# Substitutions in a minibinder against a helix-turn-helix transcriptional regulator

The target is a helix-turn-helix transcriptional regulator from Alphaproteobacteria.

Target sequence: MRTLTVKSKSFLEIPCSISGALELIGNHWSLLIIRDLALISDHHGYLWTTTDVSTPALCARLERLIVSGIVERVRYQGLPSCEAYRLTEKGRDLWTVCLALQEWGDHWNASGCGAPPMETVDRKTGRPLKLAIVDAVTGRAVPPHRIELRPGPGADDSVRRVLSPALRTNP

Starting minibinder sequence: SNLEKLKELLQRIEKIGIELGVEEDAIAYYKISAIRTLHQRGILPEKVKFTEEDIERLIQDFIDRVTGKAR

Predicted starting complex, target first:
């Protein structure tokens, strides 16, 4: 069993879904690529490329996302020399992460434009949308000060120690 | 065809990006962004003709973005 330094290893060895997600998408271009794929991902939207145009840069980014299960290669019957790509269900779930980043960036003017460059709207009504954390039973919004992390079913002793002051007492 | 023009566009973005010292990840991003633009315009899957003017406009947009000269 490997003993790690408290500073770098105890945080890295704590089971953490955010750290796991960053292992998959931690390159900032990955989320921008995912956003662009989501904008063309509908029933007929595919990212198209030809096998003759594959370059090291594009191939490396797409292959990393394919290995991670975020993007899938699809076969297009009408164009045999072409490869098409789309988001998997796993990849489409990252759209909400992209929208959260956009909402934060708009609030803090991260673009520097002074106003939102893009707005998230309901396609049917045209009305602005925003993200909310809702109670999984009632569907009602929960204010940020009531949100708390507690040990989940996958928690080990290290997680329980971090999330409970009583458990942080070291022997 | 629109596919031949797509091949030309992507090859030119790669070549120009390398010549201008653009990092590999940024080049990949611009290629994806260009394909998204072509899809939104109906050029993919070939609802609208992809012209040489479209290619030159997209190339100039790429150059402007990576050099910071949006004029």
């Amino acid at each position: 069993m490997r003993t790690l330094t408290v500073k770098s290893k105890s945080f890295l060895e704590i089971p953490c879904s955010i750290s796991g997600a960053l292992e998959l998408i931690g390159n900032h271009w990955s989320l921008l690529i995912i956003r662009d794929l989501a904008l063309i991902s509908d029933h007929h939207g595919y990212l198209w490329t030809t096998t003759d145009v594959s370059t090291p840069a594009l191939c490396a980014r797409l292959e990393r996302l394919i290995v991670s299960g975020i993007v899938e290669r699809v076969r297009y019957q009408g164009l045999p020399s072409c490869e098409a790509y789309r988001l998997t269900e796993k990849g489409r779930d990252l759209w909400t992460v992209c929208l959260a980043l956009q909402e934060w960036g708009d609030h803090w003017n991260a673009s520097g434009c002074g106003a939102p460059p893009m707005e998230t709207v309901d396609r049917k009504t045209g009305r602005p949308l925003k993200l909310a954390i809702v109670d999984a039973v009632t569907g009602r919004a929960v204010p940020p000060h009531r949100i708390e992390l507690r040990p989940g079913p996958g928690a080990d002793d290290s997680v329980r120690r971090v999330l409970s002051p009583a458990l942080r007492t070291n022997p | 065809s629109n596919l031949e023009k797509l091949k030309e566009l992507l090859q030119r973005i790669e070549k120009i990006g390398i010549e201008l010292g653009v990092e590999e990840d940024a080049i990949a991003y611009y290629k994806i962004s260009a394909i998204r633009t072509l899809h939104q315009r109906g050029i993919l899957p070939e609802k609208v003709k992809f012209t040489e003017e479209d290619i030159e406009r997209l190339i100039q947009d790429f150059i402007d973005r990576v050099t910071g000269k949006a004029r």

All structures and binding effects described here, however plausible, are computed predictions and have not been measured.

## L3M

Leu3, in the binder's first helix, becomes methionine. The leucine has no assignable partners because the starting design cannot be placed reliably on the target. Computed binding is essentially unchanged. Met3 is modelled against the target's Thr50, Leu79 and Cys82, but these contacts bring no evident advantage, and the starting sequence remains the working design.

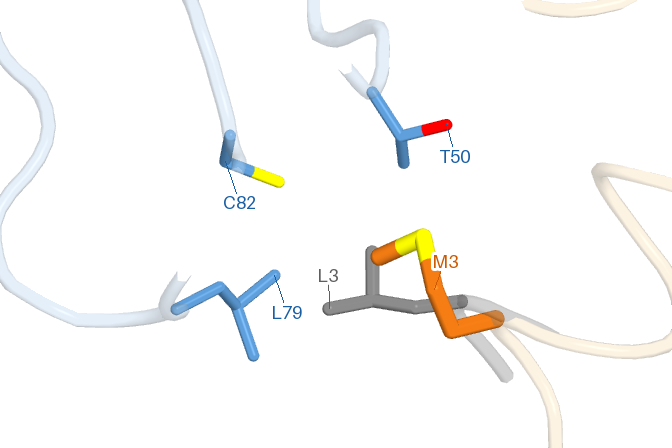
L3M near the target's Thr50, Leu79 and Cys82, with the old side chain in gray, the new one in orange and target residues in blue. Dashes in these pictures mark polar contacts in a single prediction; only those that persist from model to model count as bonds in the text.

## E14Q

This substitution removes the charge of Glu14, another first-helix residue without defined contacts. It is computed to be neutral and is set aside. The binder still has no dependable placement, so little can be inferred about this position.

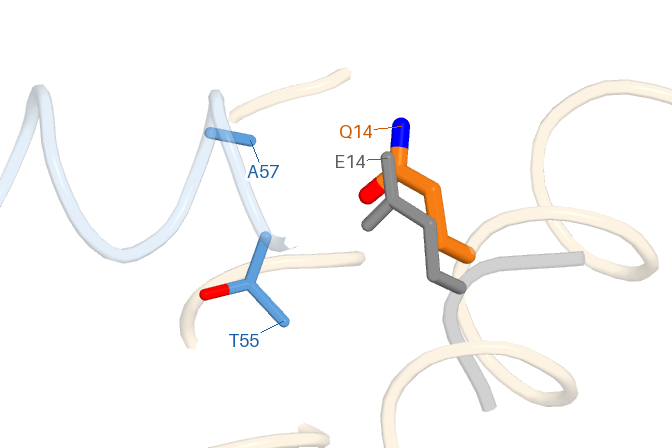
E14Q, shown with the target's Thr55 and Ala57.

## I35Q

In the binder's second helix, Ile35, likewise without established partners, gives way to glutamine. The change is expected to enhance affinity, and the variant becomes the working design. Gln35 lies against the target's Leu47 and Trp48 and forms a hydrogen bond with the Trp48 backbone. Isoleucine's hydrocarbon side chain cannot make this directional bond, which probably helps fix the binder on the target's strand.

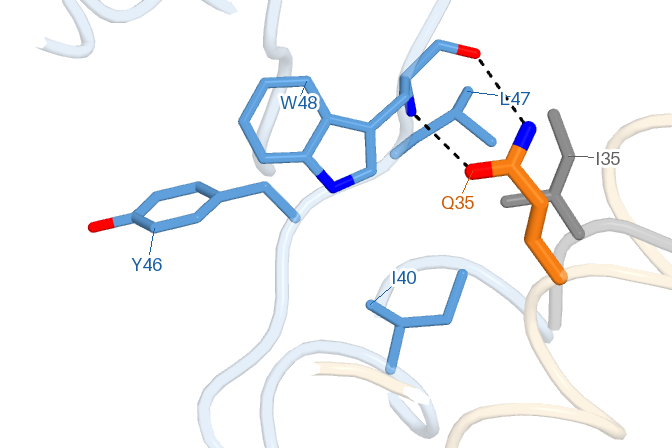
I35Q with the target's Ile40, Tyr46, Leu47 and Trp48.

## Q35F

Phenylalanine replaces the binder's Gln35, which contacts the target's Leu47 and Trp48 and bonds to the latter's backbone. Computed binding goes down sharply, so glutamine stays. The model no longer settles on a binding arrangement. The ring cannot supply the hydrogen bond and may also be too bulky for the site.

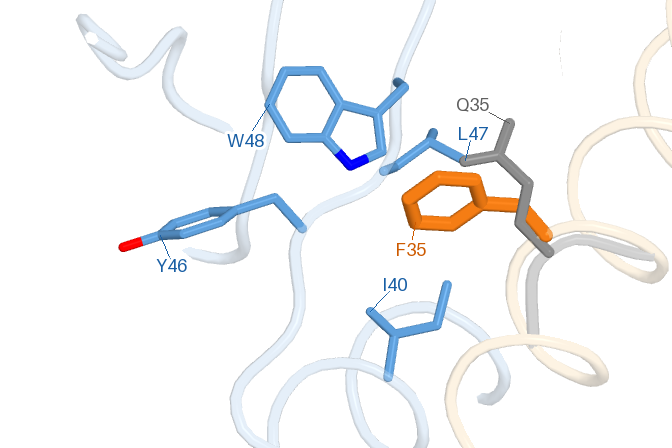
Q35F superimposed on the working design's pose, with the target's Ile40, Tyr46, Leu47 and Trp48.

## L3M revisited

Methionine is again substituted for the binder's Leu3, which now rests against the target's Leu79. This time the substitution is computed to be favorable, and it is carried forward. Met3 keeps that contact and also reaches the target's Trp48. Its longer, flexible side chain seems to bridge the two hydrophobic residues, a benefit that may depend on Gln35 first positioning the binder.

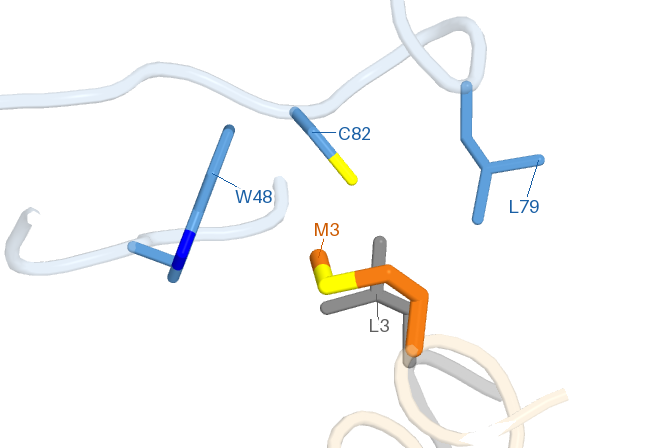
L3M with the target's Trp48, Leu79 and Cys82.

## Q35M

The binder's Gln35, with its contacts to the target's Leu47 and Trp48 and its backbone hydrogen bond, is exchanged for methionine. This is expected to reduce affinity and is not retained. Met35 touches the target's Leu47 and Thr49 without the bond, and the binder's Met3 and Leu6 both leave Trp48. New first-helix contacts with the target's Cys82, Val53 and Thr55 apparently do not compensate. Since methionine resembles glutamine in size, the amide seems to be what matters.

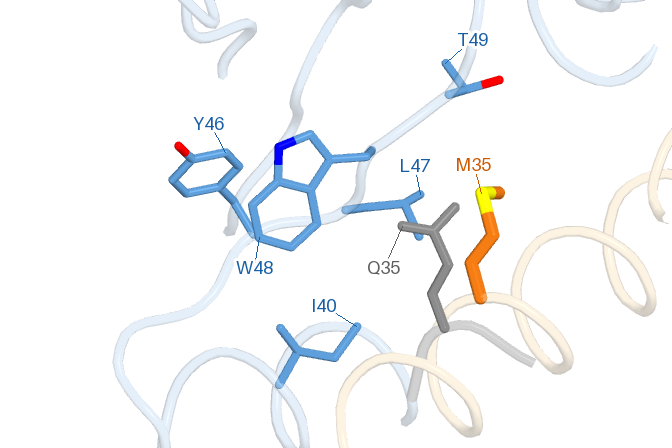
Q35M with the target's Ile40, Tyr46, Leu47, Trp48 and Thr49.

## Q40R

Further along the second helix, Gln40 sits against the target's His43 and is changed to arginine. The substitution is computed to be strongly unfavorable, and the working design is unchanged. No reliable complex is obtained. A long, positively charged side chain may be hard to accommodate beside the histidine, although there are no contacts to confirm this.

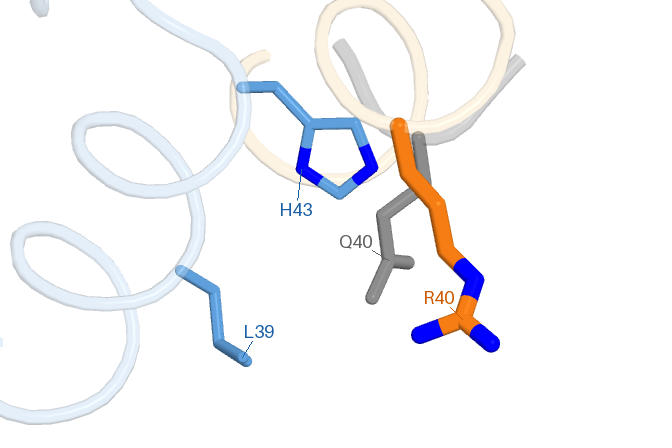
Q40R overlaid on the working design's pose, with the target's Leu39 and His43.

## I32V

Valine shortens the binder's Ile32, a second-helix residue that meets the target's hydrophobic Ile33, Leu47 and Leu58. Computed binding goes up, and the substitution is kept. Val32 has the same partners, so its own contacts do not explain the gain. Elsewhere, the binder's Glu23 acquires a hydrogen bond to the target's Trp29, which could mean that the smaller side chain lets the helix seat differently.

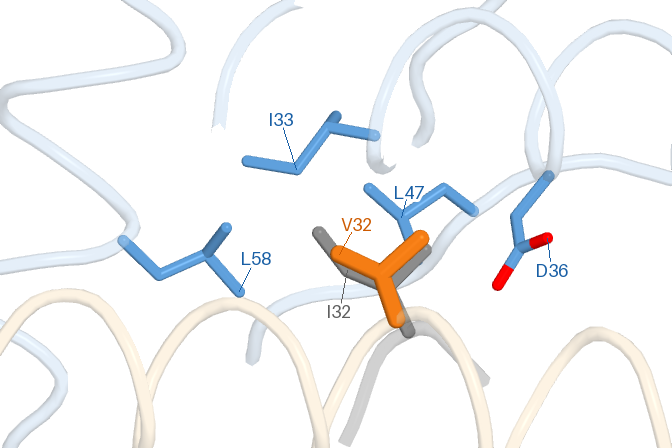
I32V with the target's Ile33, Asp36, Leu47 and Leu58.

## K31Q

The neighboring binder residue, Lys31, donates a hydrogen bond to the backbone of the target's Ser54 and here becomes glutamine. The variant is expected to have enhanced affinity and takes over as the working design. Gln31 gives up that bond and packs against the target's Leu58. The binder's Glu14 gains contacts with the target's Thr55 and Ala57, including a bond to the Ala57 backbone, while the binder's Tyr29 loses its bond to the target's Asp36. A shorter, uncharged side chain plausibly suits the leucine and lets the first helix approach.

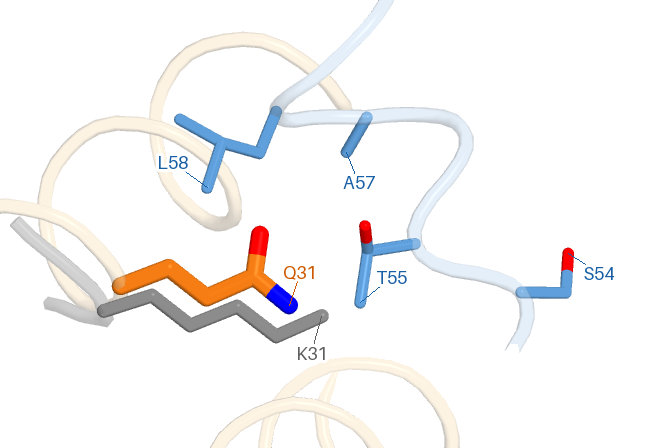
K31Q with the target's Ser54, Thr55, Ala57 and Leu58.

## L6I, L10W and I27K

Three binder positions change together. In the first helix, Leu6 contacts the target's Trp48, and Leu10 only grazes Trp48 and Thr55; in the second, Ile27 lies on the target's Ala57. The combination is expected to reduce affinity severely and is discarded. The binder loses any well-defined placement. Altered branching at position 6, bulk at 10 or charge at 27 could each disturb packing, but their effects cannot be separated.

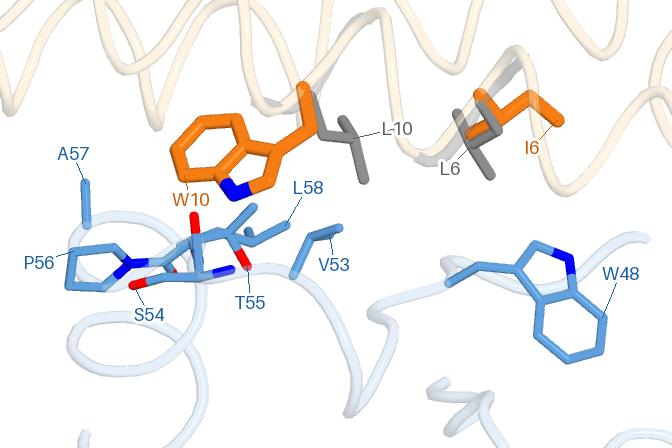
L6I and L10W laid onto the working design's pose, with the target's Trp48 and the stretch from Val53 to Leu58.

## K7S

Serine replaces first-helix Lys7, which touches the target's Thr50, Asp52 and Val53, forms a salt bridge with Asp52 and hydrogen-bonds to Ser81. Computed binding hardly moves, and lysine is retained. Ser7 bonds to Thr50 and Asp52 and still touches Val53. These polar contacts may offset those lost, suggesting that the salt bridge is dispensable.

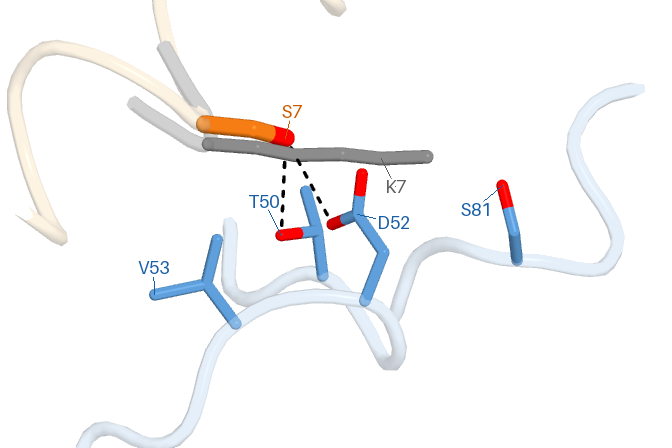
K7S with the target's Thr50, Asp52, Val53 and Ser81.

## E23S

Glu23, in the loop between the binder's first two helices, lies against the target's Trp29 and hydrogen-bonds to it. Replacing it with serine is expected to leave affinity about the same, so glutamate remains. Ser23 only brushes the tryptophan. The bond therefore appears to contribute little, making it an unlikely explanation on its own for the effect of I32V.

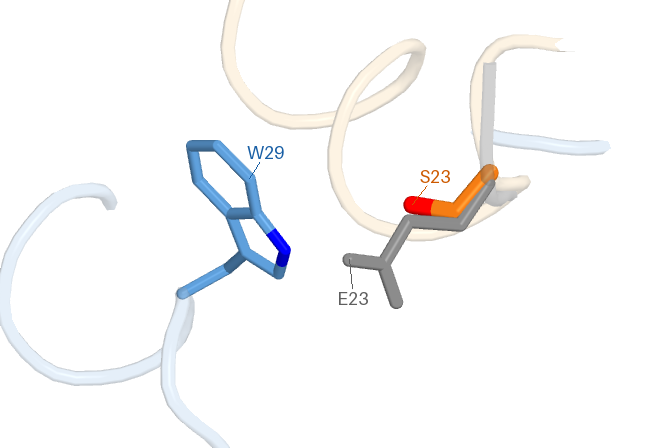
E23S beside the target's Trp29.

## E24W

At the beginning of the second helix, Glu24 contacts the target's Ala57 and is exchanged for tryptophan. The variant is computed to be neither more nor less favorable and is not adopted. Trp24 covers the target's Pro56 as well as Ala57. The position evidently has room for a large ring, but the added contact may be too peripheral to matter.

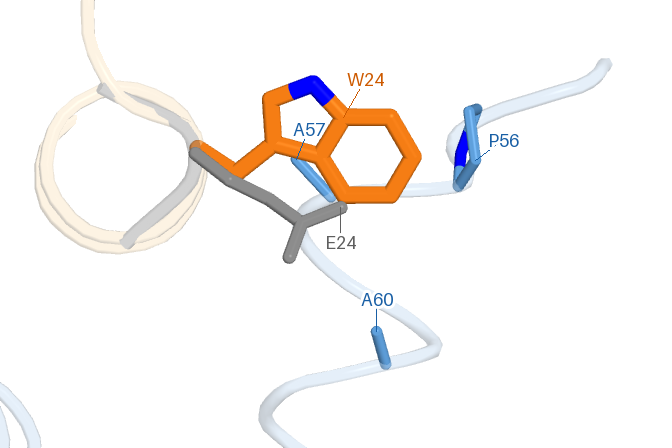
E24W with the target's Pro56, Ala57 and Ala60.

## M3L, V32I and Q35I

This variant restores three of the binder's starting residues. On the target, Met3 touches Trp48 and Cys82, Val32 touches Ile33 and Leu47, and Gln35 contacts Leu47 and Trp48 while bonding to the Trp48 backbone. Computed binding goes down, and the working design stands.

Leu3 moves to the target's Asp52, Ile32 meets Ile33, Leu37 and Leu58, and Ile35 touches Ile40 and Trp48 without a hydrogen bond. The binder's Leu6 leaves Trp48 and its Lys7 loses the salt bridge, although Glu14 and Gln31 gain bonds to the target's Thr55. The binder appears to shift, consistent with the earlier single substitutions, but no one reversal can be held responsible.

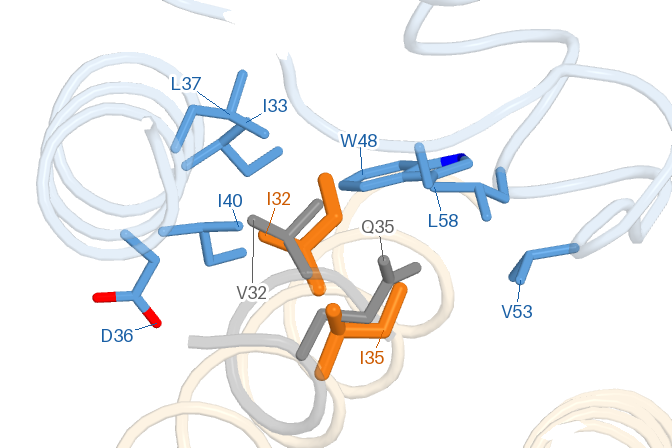
V32I and Q35I with target residues including Ile33, Leu37, Ile40, Trp48 and Leu58.

## Q11E, Q40N and E46D

Of these binder residues, first-helix Gln11 lightly touches the target's Val53 and Thr55, second-helix Gln40 rests on the target's His43, and loop residue Glu46 has no persistent partner. Together the substitutions are expected to enhance affinity, and all are carried forward. Glu11 packs against Val53, Asn40 hydrogen-bonds to His43, and Asp46 still makes no steady contact. The binder's Lys7 loses its bond to the target's Ser81. Either new interaction could help, but neither is tested alone.

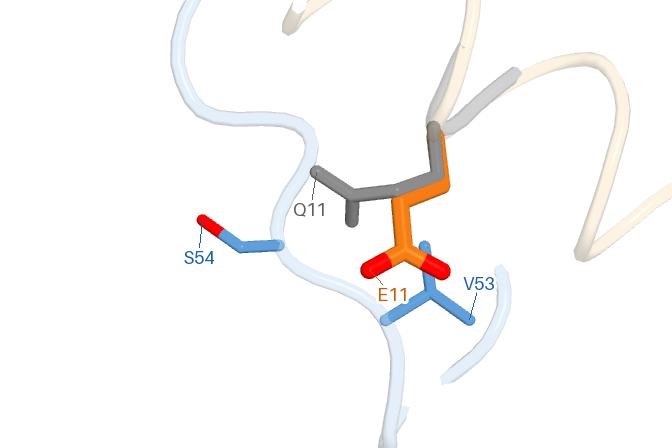
Q11E with the target's Val53 and Ser54.

## Q35M revisited

In this updated background, methionine again replaces Gln35, which still contacts the target's Leu47 and Trp48 and bonds to the Trp48 backbone. The substitution is computed to be unfavorable, so glutamine is kept. Met35 touches Trp48 without the bond, the binder's Met3 and Leu6 lose that tryptophan, and Met3 also leaves the target's Leu79. Gains elsewhere, including bonds from the binder's Glu14 and Gln31 to the target's Thr55, seem insufficient. The recurring pattern suggests that Gln35 helps hold the first helix against Trp48.

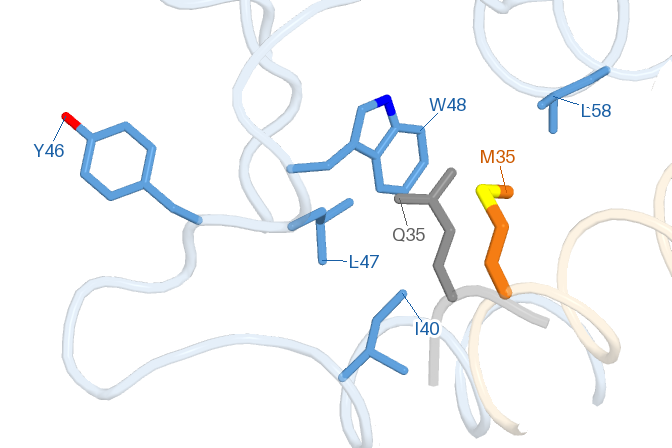
Q35M with the target's Ile40, Tyr46, Leu47, Trp48 and Leu58.

## The resulting design

The best design carries L3M, Q11E, K31Q, I32V, I35Q, Q40N and E46D. It has a confidently modelled interface and is predicted to bind far better than the starting design.

Final sequence: SNMEKLKELLERIEKIGIELGVEEDAIAYYQVSAQRTLHNRGILPDKVKFTEEDIERLIQDFIDRVTGKAR

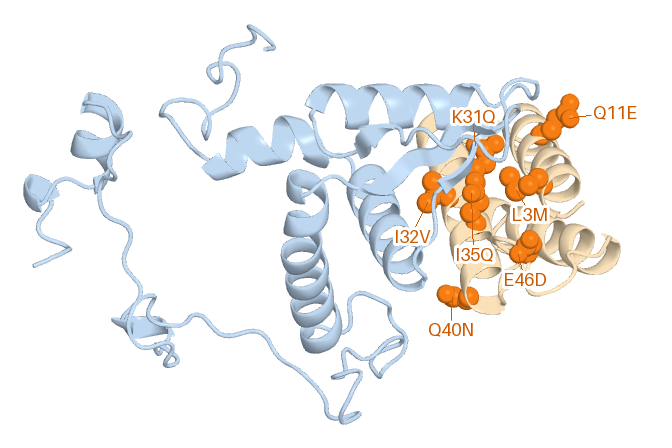
The whole final complex, with the target in pale blue, the binder in pale orange and side chains that differ from the start as orange spheres.

## What the predictions favor

The clearest preference is for glutamine at binder position 35, bonded to the backbone of the target's Trp48. Around it, the predictions favor methionine at position 3, reaching the target's Trp48 and Leu79, compact valine at 32 against the target's Ile33 and Leu47, and neutral glutamine at 31 against the target's Leu58. A short amide at position 40 beside the target's His43 and glutamate at 11 beside its Val53 are supported only as part of a combination.

The modelled interface also includes the binder's Asp25, paired with the target's Arg61 and Arg64, its Tyr29 on the target's Trp29, Leu32 and Ile33, and its Arg36 and His39 along the target's surface from Asp36 to Tyr46. None of these is varied, so their requirements remain open. Binder positions 7, 23 and 24 tolerate the substitutions tried.

The predictions argue against hydrophobic replacements at position 35, arginine at 40, the combination of L6I, L10W and I27K, and changes that add contacts elsewhere while drawing the first helix away from the target's Trp48.